Nanobody design against a plasmid stabilization protein

The target was a plasmid stabilization protein from Actinomycetota, possibly a single domain of it.

Target sequence: MIIRFHPDVYKQLQQLPRSVFPAVLNQIIGLAQDSRPHGCKKLVGGGGNDWRVRVGEYRIVYEIDDEGQSVTVMRVAHRRDVYR

Starting nanobody, numbered sequentially along the chain: EVQLVESGGGLVQPGGSLRLSCAASGFNFLFSTVAWFRQAPGKEREGVSGIIPVAGRTYYADSVKGRFTISSDNAKNTVYLQMNSLRPEDTAVYYCARALYLTLRPLDESLYDYWGKGTLVTVSS

Modelled complex:
């Protein structure tokens, strides 16, 4: 499975604290091996195949395309910002 | 205007060393996957080594493990392949390729959408 990025995510990753960036990056890369890891949650109400995982106080929102064998990271944000 | 420019190929004796460079421009290098492939005369092209620059995560074909080292200089958007203990069977045209996504299977050539022109490595007495 390959990992794609929504264009907005590059800036969101660059703005992460240095202490958080390695853990968030490792979680994202891990989605290529397992797109539904322990602790993931499917998001409802969008009509899509959107999922969320947690890394400390941060959330990674991503979309799974099982037929295309890809994951698209849609948003990386602090938990207080992800619901905006 | 994507560019991948390979350099560093040449003629070397068995047991020798060469360092290949792949200078990249025109795309988001950090969040890409970059790999080296090679094609010997009369053989199918094969994956040699790959890297995810943002993570520093590296991959190697079994035939080159312990002899070849891939690295990147992210400030220069450049990938290197250090080739040590070269053998006649390493003789091939070496290609740099990139994909605009991350993969854990970087030696699968079907995942790559842009290829350099290649650089010839000849290992011979």
């Amino acid at each position: 499975m390959i990992i794609r990025f929504h264009p907005d995510v590059y800036k969101q990753l660059q703005q992460l604290p240095r202490s958080v960036f390695p853990a968030v990056l490792n979680q994202i890369i891990g989605l290529a091996q397992d797109s539904r890891p322990h602790g993931c949650k499917k998001l409802v109400g969008g009509g899509g195949n959107d999922w969320r995982v947690r890394v400390g106080e941060y959330r990674i929102v991503y979309e799974i395309d099982d037929e295309g064998q890809s994951v698209t990271v849609m948003r990386v944000a602090h938990r207080r910002d992800v619901y905006r | 205007e994507v560019q991948l420019v390979e350099s560093g190929g040449g003629l070397v004796q068995p047991g020798g060393s060469l360092r290949l460079s792949c200078a990249a421009s025109g795309f988001n290098f950090l969040f890409s996957t970059v790999a080296w492939f090679r094609q010997a005369p009369g053989k199918e092209r094969e994956g040699v080594s790959g890297i995810i620059p943002v993570a520093g995560r590296t991959y190697y074909a079994d035939s080159v493990k312990g002899r070849f080292t891939i690295s990147s200089d992210n400030a220069k958007n450049t990938v290197y392949l250090q080739m040590n203990s070269l053998r006649p069977e390493d003789t091939a045209v070496y290609y740099c390729a990139r994909a605009l996504y991350l993969t854990l299977r970087p030696l699968d050539e079907s995942l790559y959408d842009y290829w350099g022109k290649g650089t010839l490595v000849t290992v011979s007495s």

All structures and binding changes described here were predicted by computation, and none was confirmed by measurement.

1. Taken together, N28→L in CDR1 and L102→K in CDR3 appeared to disfavor predicted binding strongly. Binder N28 had grazed target Y10, while L102 had packed against target I3 and F5 and shared a backbone hydrogen bond with I3. The candidate could not be placed reliably. A charge beside those nonpolar residues was plausibly costly, but the two effects could not be separated. The starting design remained the current lead.

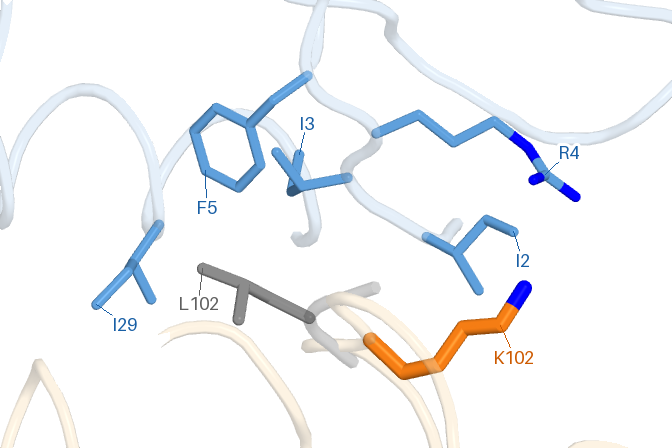
L102→K laid onto the earlier design's pose near target I3 and F5, with the old side chain gray, the new one orange and target residues blue. Dashes in these pictures mark polar contacts in a single prediction; the text goes by what most predictions agree on, which may be fewer bonds.

2. For V54→M in CDR2, the model indicated impaired binding. Valine had rested against the target's helical residues F21 and L25, whereas methionine gave no dependable binding arrangement. The longer side chain may have fitted poorly there, and valine stayed.

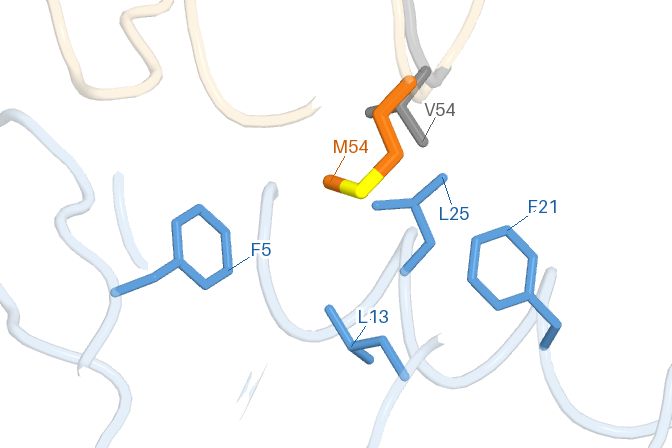
V54→M beside target F21 and L25.

3. The replacement R105→Y in CDR3 was predicted to destabilize binding. Arginine had made no steady contact with the target, and tyrosine only brushed target M1. These contacts did not explain the loss, and the candidate was dropped.

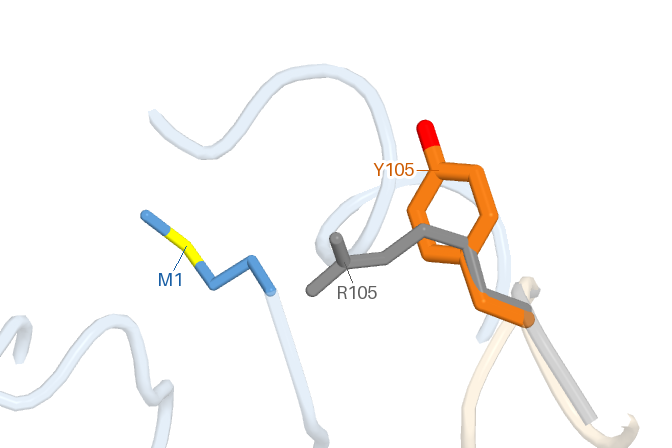
R105→Y beside target M1.

4. Taken on its own, Y101→F in CDR3 appeared to favor binding in the model. Both rings lay against I2 and R4 on a target strand. Because only the hydroxyl was removed, a less polar ring probably suited the surface formed by isoleucine and the hydrocarbon stem of arginine. This candidate became the current lead.

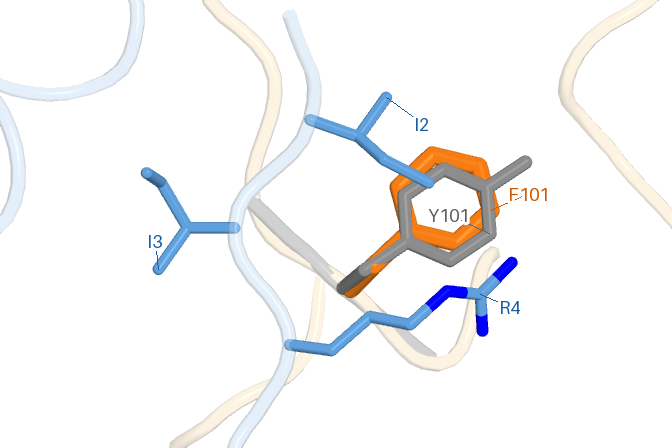
Y101→F beside target I2 and R4.

5. With L102→Y, modelled binding was severely impaired. Leucine's packing against target I3 and F5, and its backbone hydrogen bond, gave way to an uncertain placement. As with the earlier lysine, the site seemed poorly suited to a longer side chain with a polar end. Leucine was retained.

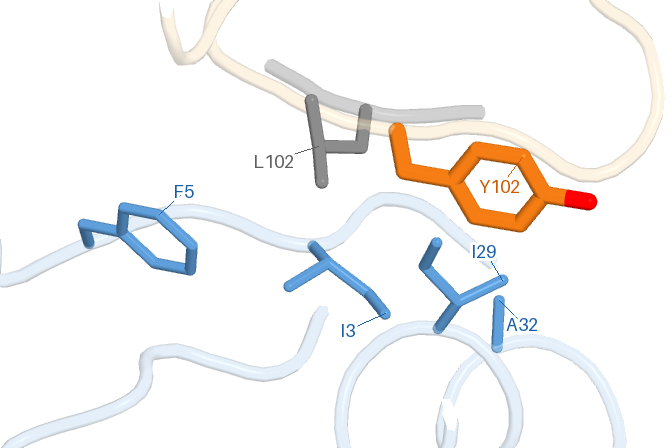
L102→Y beside target I3 and F5.

6. The change N28→F was computed to be strongly destabilizing for binding. In the current lead, asparagine packed against the target's helical Y10, and phenylalanine did the same. Aromatic rings often pair well, but the contacts left this loss unexplained. Asparagine stayed.

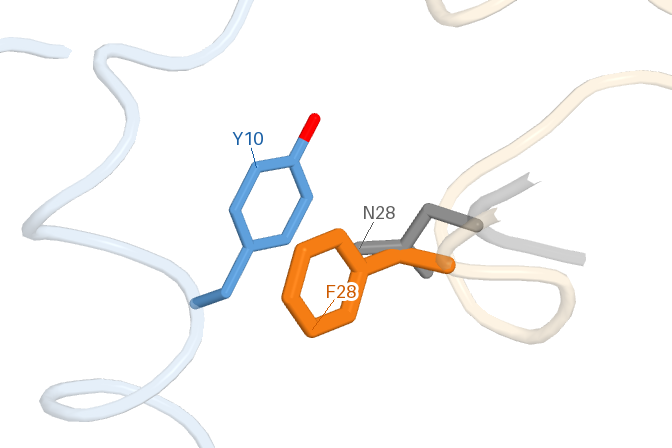
N28→F beside target Y10.

7. By itself, A55→G in CDR2 appeared to weaken predicted binding. Alanine had lightly touched target L25 and I29, while glycine grazed only L25. Removing the methyl group may have cost a little packing and loosened the loop. The current lead was unchanged.

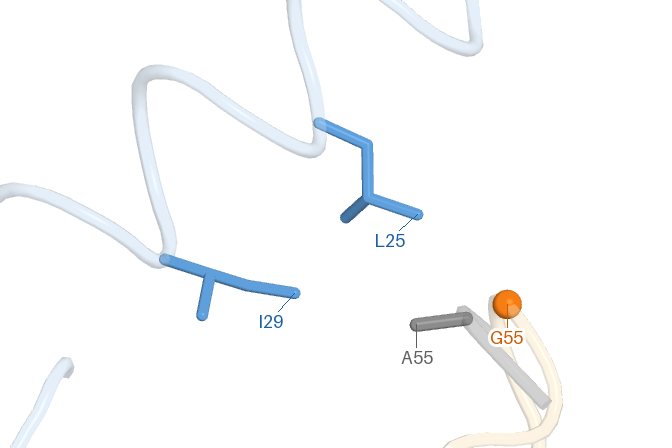
A55→G beside target L25 and I29.

8. For A55→L, the model also reported impaired binding. Leucine turned alanine's light touch on target L25 and I29 into real packing, and binder L102 and L104 gained contact with I29. More contact thus did not mean a better design. With both a smaller and a larger residue faring worse, alanine seemed suitably sized and was kept.

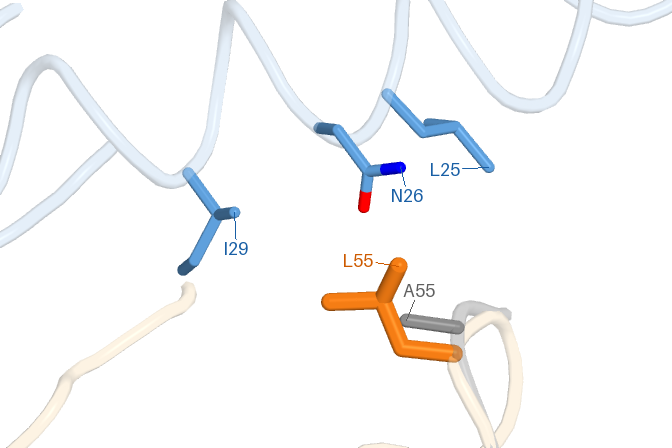
A55→L beside target L25, N26 and I29.

9. The pair V34→I in CDR1 and L100→P in CDR3 was predicted to stabilize binding. Neither position touched the target steadily before or after, and binder L104 lost its contact with target Q33. The benefit was presumably indirect: isoleucine might have filled the nanobody's interior better, or proline might have stiffened CDR3. Neither could be credited alone, and both entered the current lead.

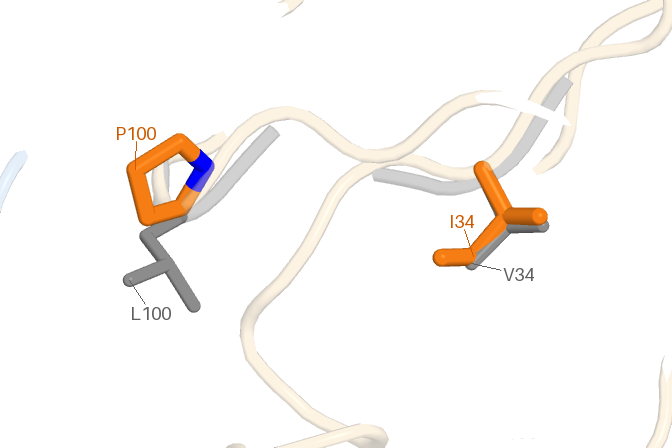
V34→I and L100→P, with no target residue close enough to be drawn.

10. Taken alone, F101→I appeared to disfavor modelled binding strongly. Isoleucine still met target I2 and R4. Elsewhere, binder F31 gained target F21 and L104 regained Q33, while binder R57 lost target I29. A flat ring probably covered the strand better than a branched side chain, so hydrophobicity alone seemed insufficient. Phenylalanine stayed.

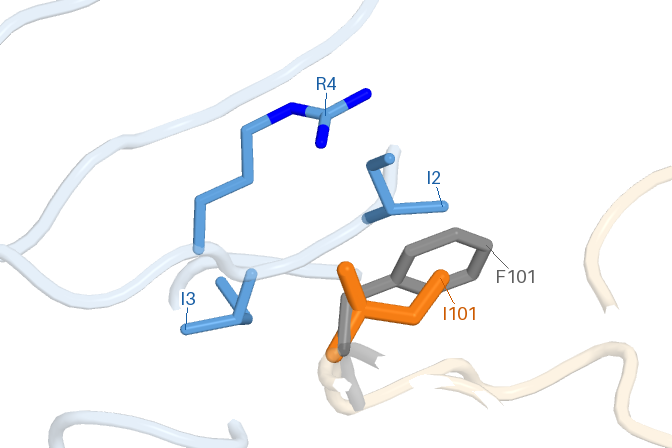
F101→I beside target I2 and R4.

11. For F31→Y in CDR1, the model indicated improved binding. Both residues packed against target F5, Y10 and L13, spanning strand and helix. Tyrosine preserved the ring and added a hydroxyl, but no new hydrogen bond was evident to account for the gain. This candidate became the current lead.

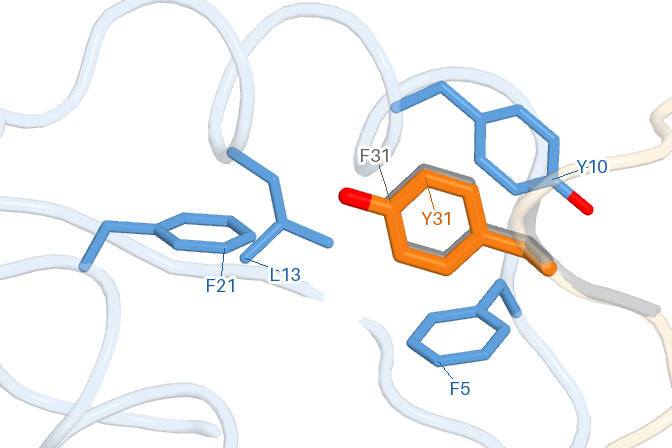
F31→Y beside target F5, Y10 and L13.

12. The combination of Y31→L with R57→H in CDR2 was computed to destabilize binding greatly. Leucine kept tyrosine's partners, target F5, Y10 and L13, and histidine kept arginine's contact with target I29. Binder L104 regained target Q33. Losing the ring at 31 or the long, charged side chain at 57 could have mattered, and this candidate alone could not distinguish them. It was set aside.

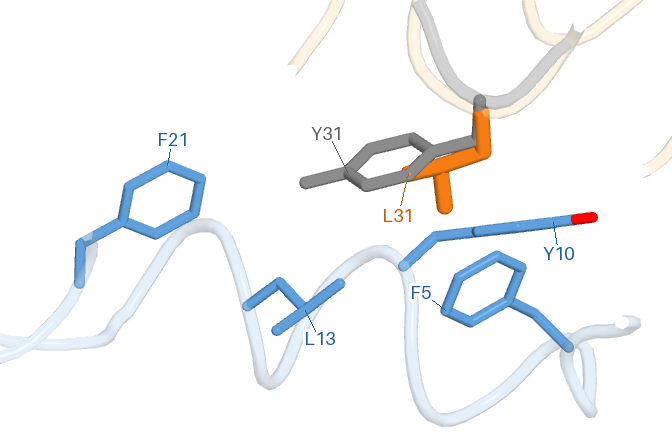
Y31→L beside target F5, Y10 and L13.

13. Taken together, R57→I and T103→V in CDR3 appeared to weaken predicted binding sharply. Isoleucine packed against target I29 as arginine had, and the faint contact at 103 moved from target I2 to M1. Binder V54 lost target F21, suggesting that CDR2 sat less well. Neither replacement could be blamed individually, and neither was kept.

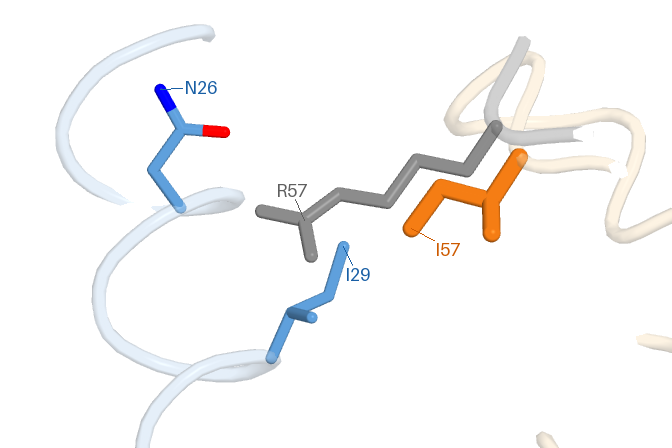
R57→I beside target N26 and I29.

14. With Y31→L as the only replacement, modelled binding was severely impaired. Leucine again contacted target F5, Y10 and L13, while binder R57 lost target I29 and L104 gained Q33. This replacement therefore sufficed for a large loss without R57→H. A broad ring probably matched this partly aromatic patch better, and tyrosine stayed.

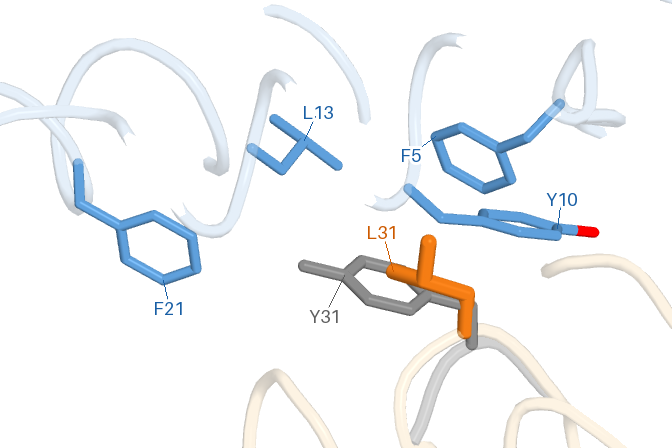
Y31→L beside target F5, Y10 and L13.

15. The paired reversal Y31→F and F101→Y was predicted to destabilize binding. Binder residue 31 still met target F5, Y10 and L13, and residue 101 still met I2 and R4. The result agreed with the earlier single replacements, which favored a hydroxyl at 31 and none at 101. The current lead stood.

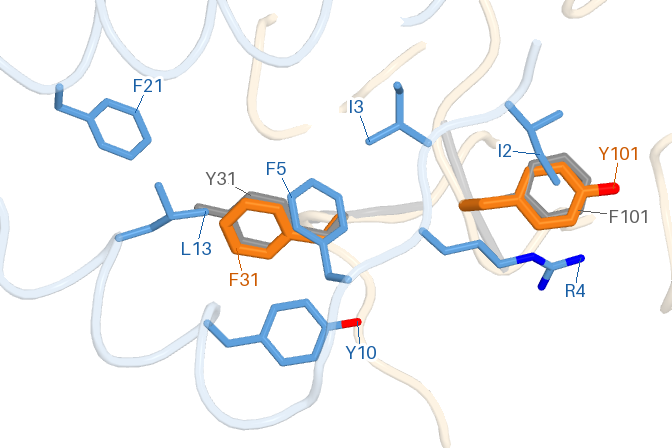
Y31→F and F101→Y beside target I2, R4, F5, Y10 and L13.

16. On its own, V54→F appeared to disfavor predicted binding strongly. The ring kept valine's partners, target F21 and L25, and also reached F5 and L13. Binder A55 gained packing against target L25 and I29, and L104 against Q33. Considered with the methionine result, this suggested that extra bulk crowded the site despite the wider contact. Valine was retained.

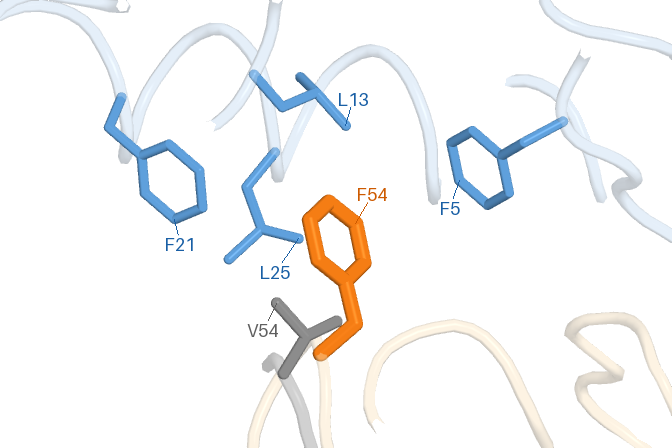
V54→F beside target F5, L13, F21 and L25.

17. For N28→W, the model reported impaired binding. Tryptophan lay against target Y10 as asparagine had, and binder L104 picked up target Q33. The loss was milder than with phenylalanine, although against a different lead, and again the contacts offered no explanation. Asparagine stayed.

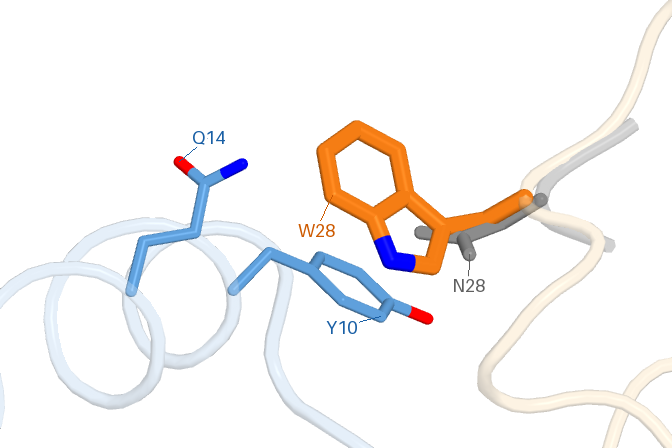
N28→W beside target Y10 and Q14.

18. The replacement N28→K was predicted to be roughly neutral for binding. Lysine preserved asparagine's packing against target Y10. Its tolerance, where both aromatic residues had fared worse, suggested a preference for a polar side chain here. The current lead was unchanged.

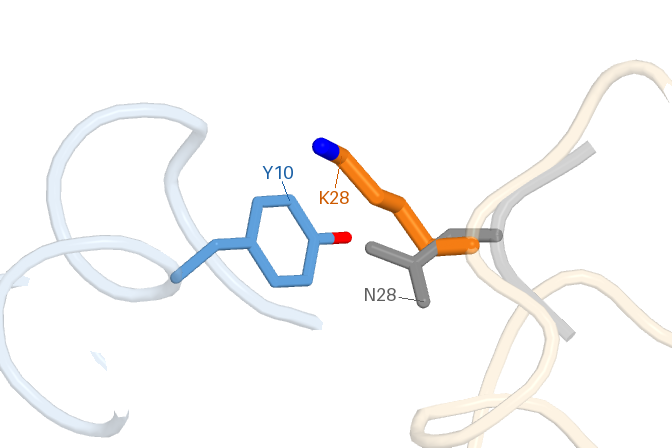
N28→K beside target Y10.

The best design overall was candidate 11, which carried F31→Y, V34→I, L100→P and Y101→F. It was predicted to bind far better than the starting nanobody, and its interface was modelled with confidence.

Final nanobody sequence: EVQLVESGGGLVQPGGSLRLSCAASGFNFLYSTIAWFRQAPGKEREGVSGIIPVAGRTYYADSVKGRFTISSDNAKNTVYLQMNSLRPEDTAVYYCARAPFLTLRPLDESLYDYWGKGTLVTVSS

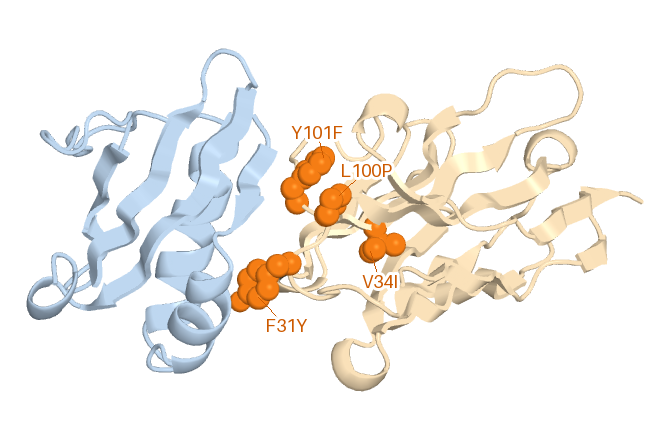
The whole final complex, with the target pale blue, the binder pale orange and side chains that differ from the start as orange spheres.

The predictions favored a binder that covered the target's N-terminal strand and neighboring helices with two aromatic rings and several modest nonpolar side chains. Tyrosine was preferred at binder position 31, against target F5, Y10 and L13, and phenylalanine at 101, against I2 and R4. Leucine suited 102, where it packed against target I3 and F5 and formed a backbone hydrogen bond with I3. Valine at 54 and alanine at 55 suited the helical surface around target F21, L25 and I29, and polar asparagine or lysine suited 28, beside Y10.

Binder R57 against target I29 and L104 against A32 completed the interface, although R57 was replaced only in pairs and L104 never. Away from the target, the predictions favored I34 with P100 and the retention of R105. They argued against aliphatic substitutes for the rings at 31 and 101, aromatic residues at 28 or 102, glycine at 55, and added bulk at 54 or 55, even when it created more contact.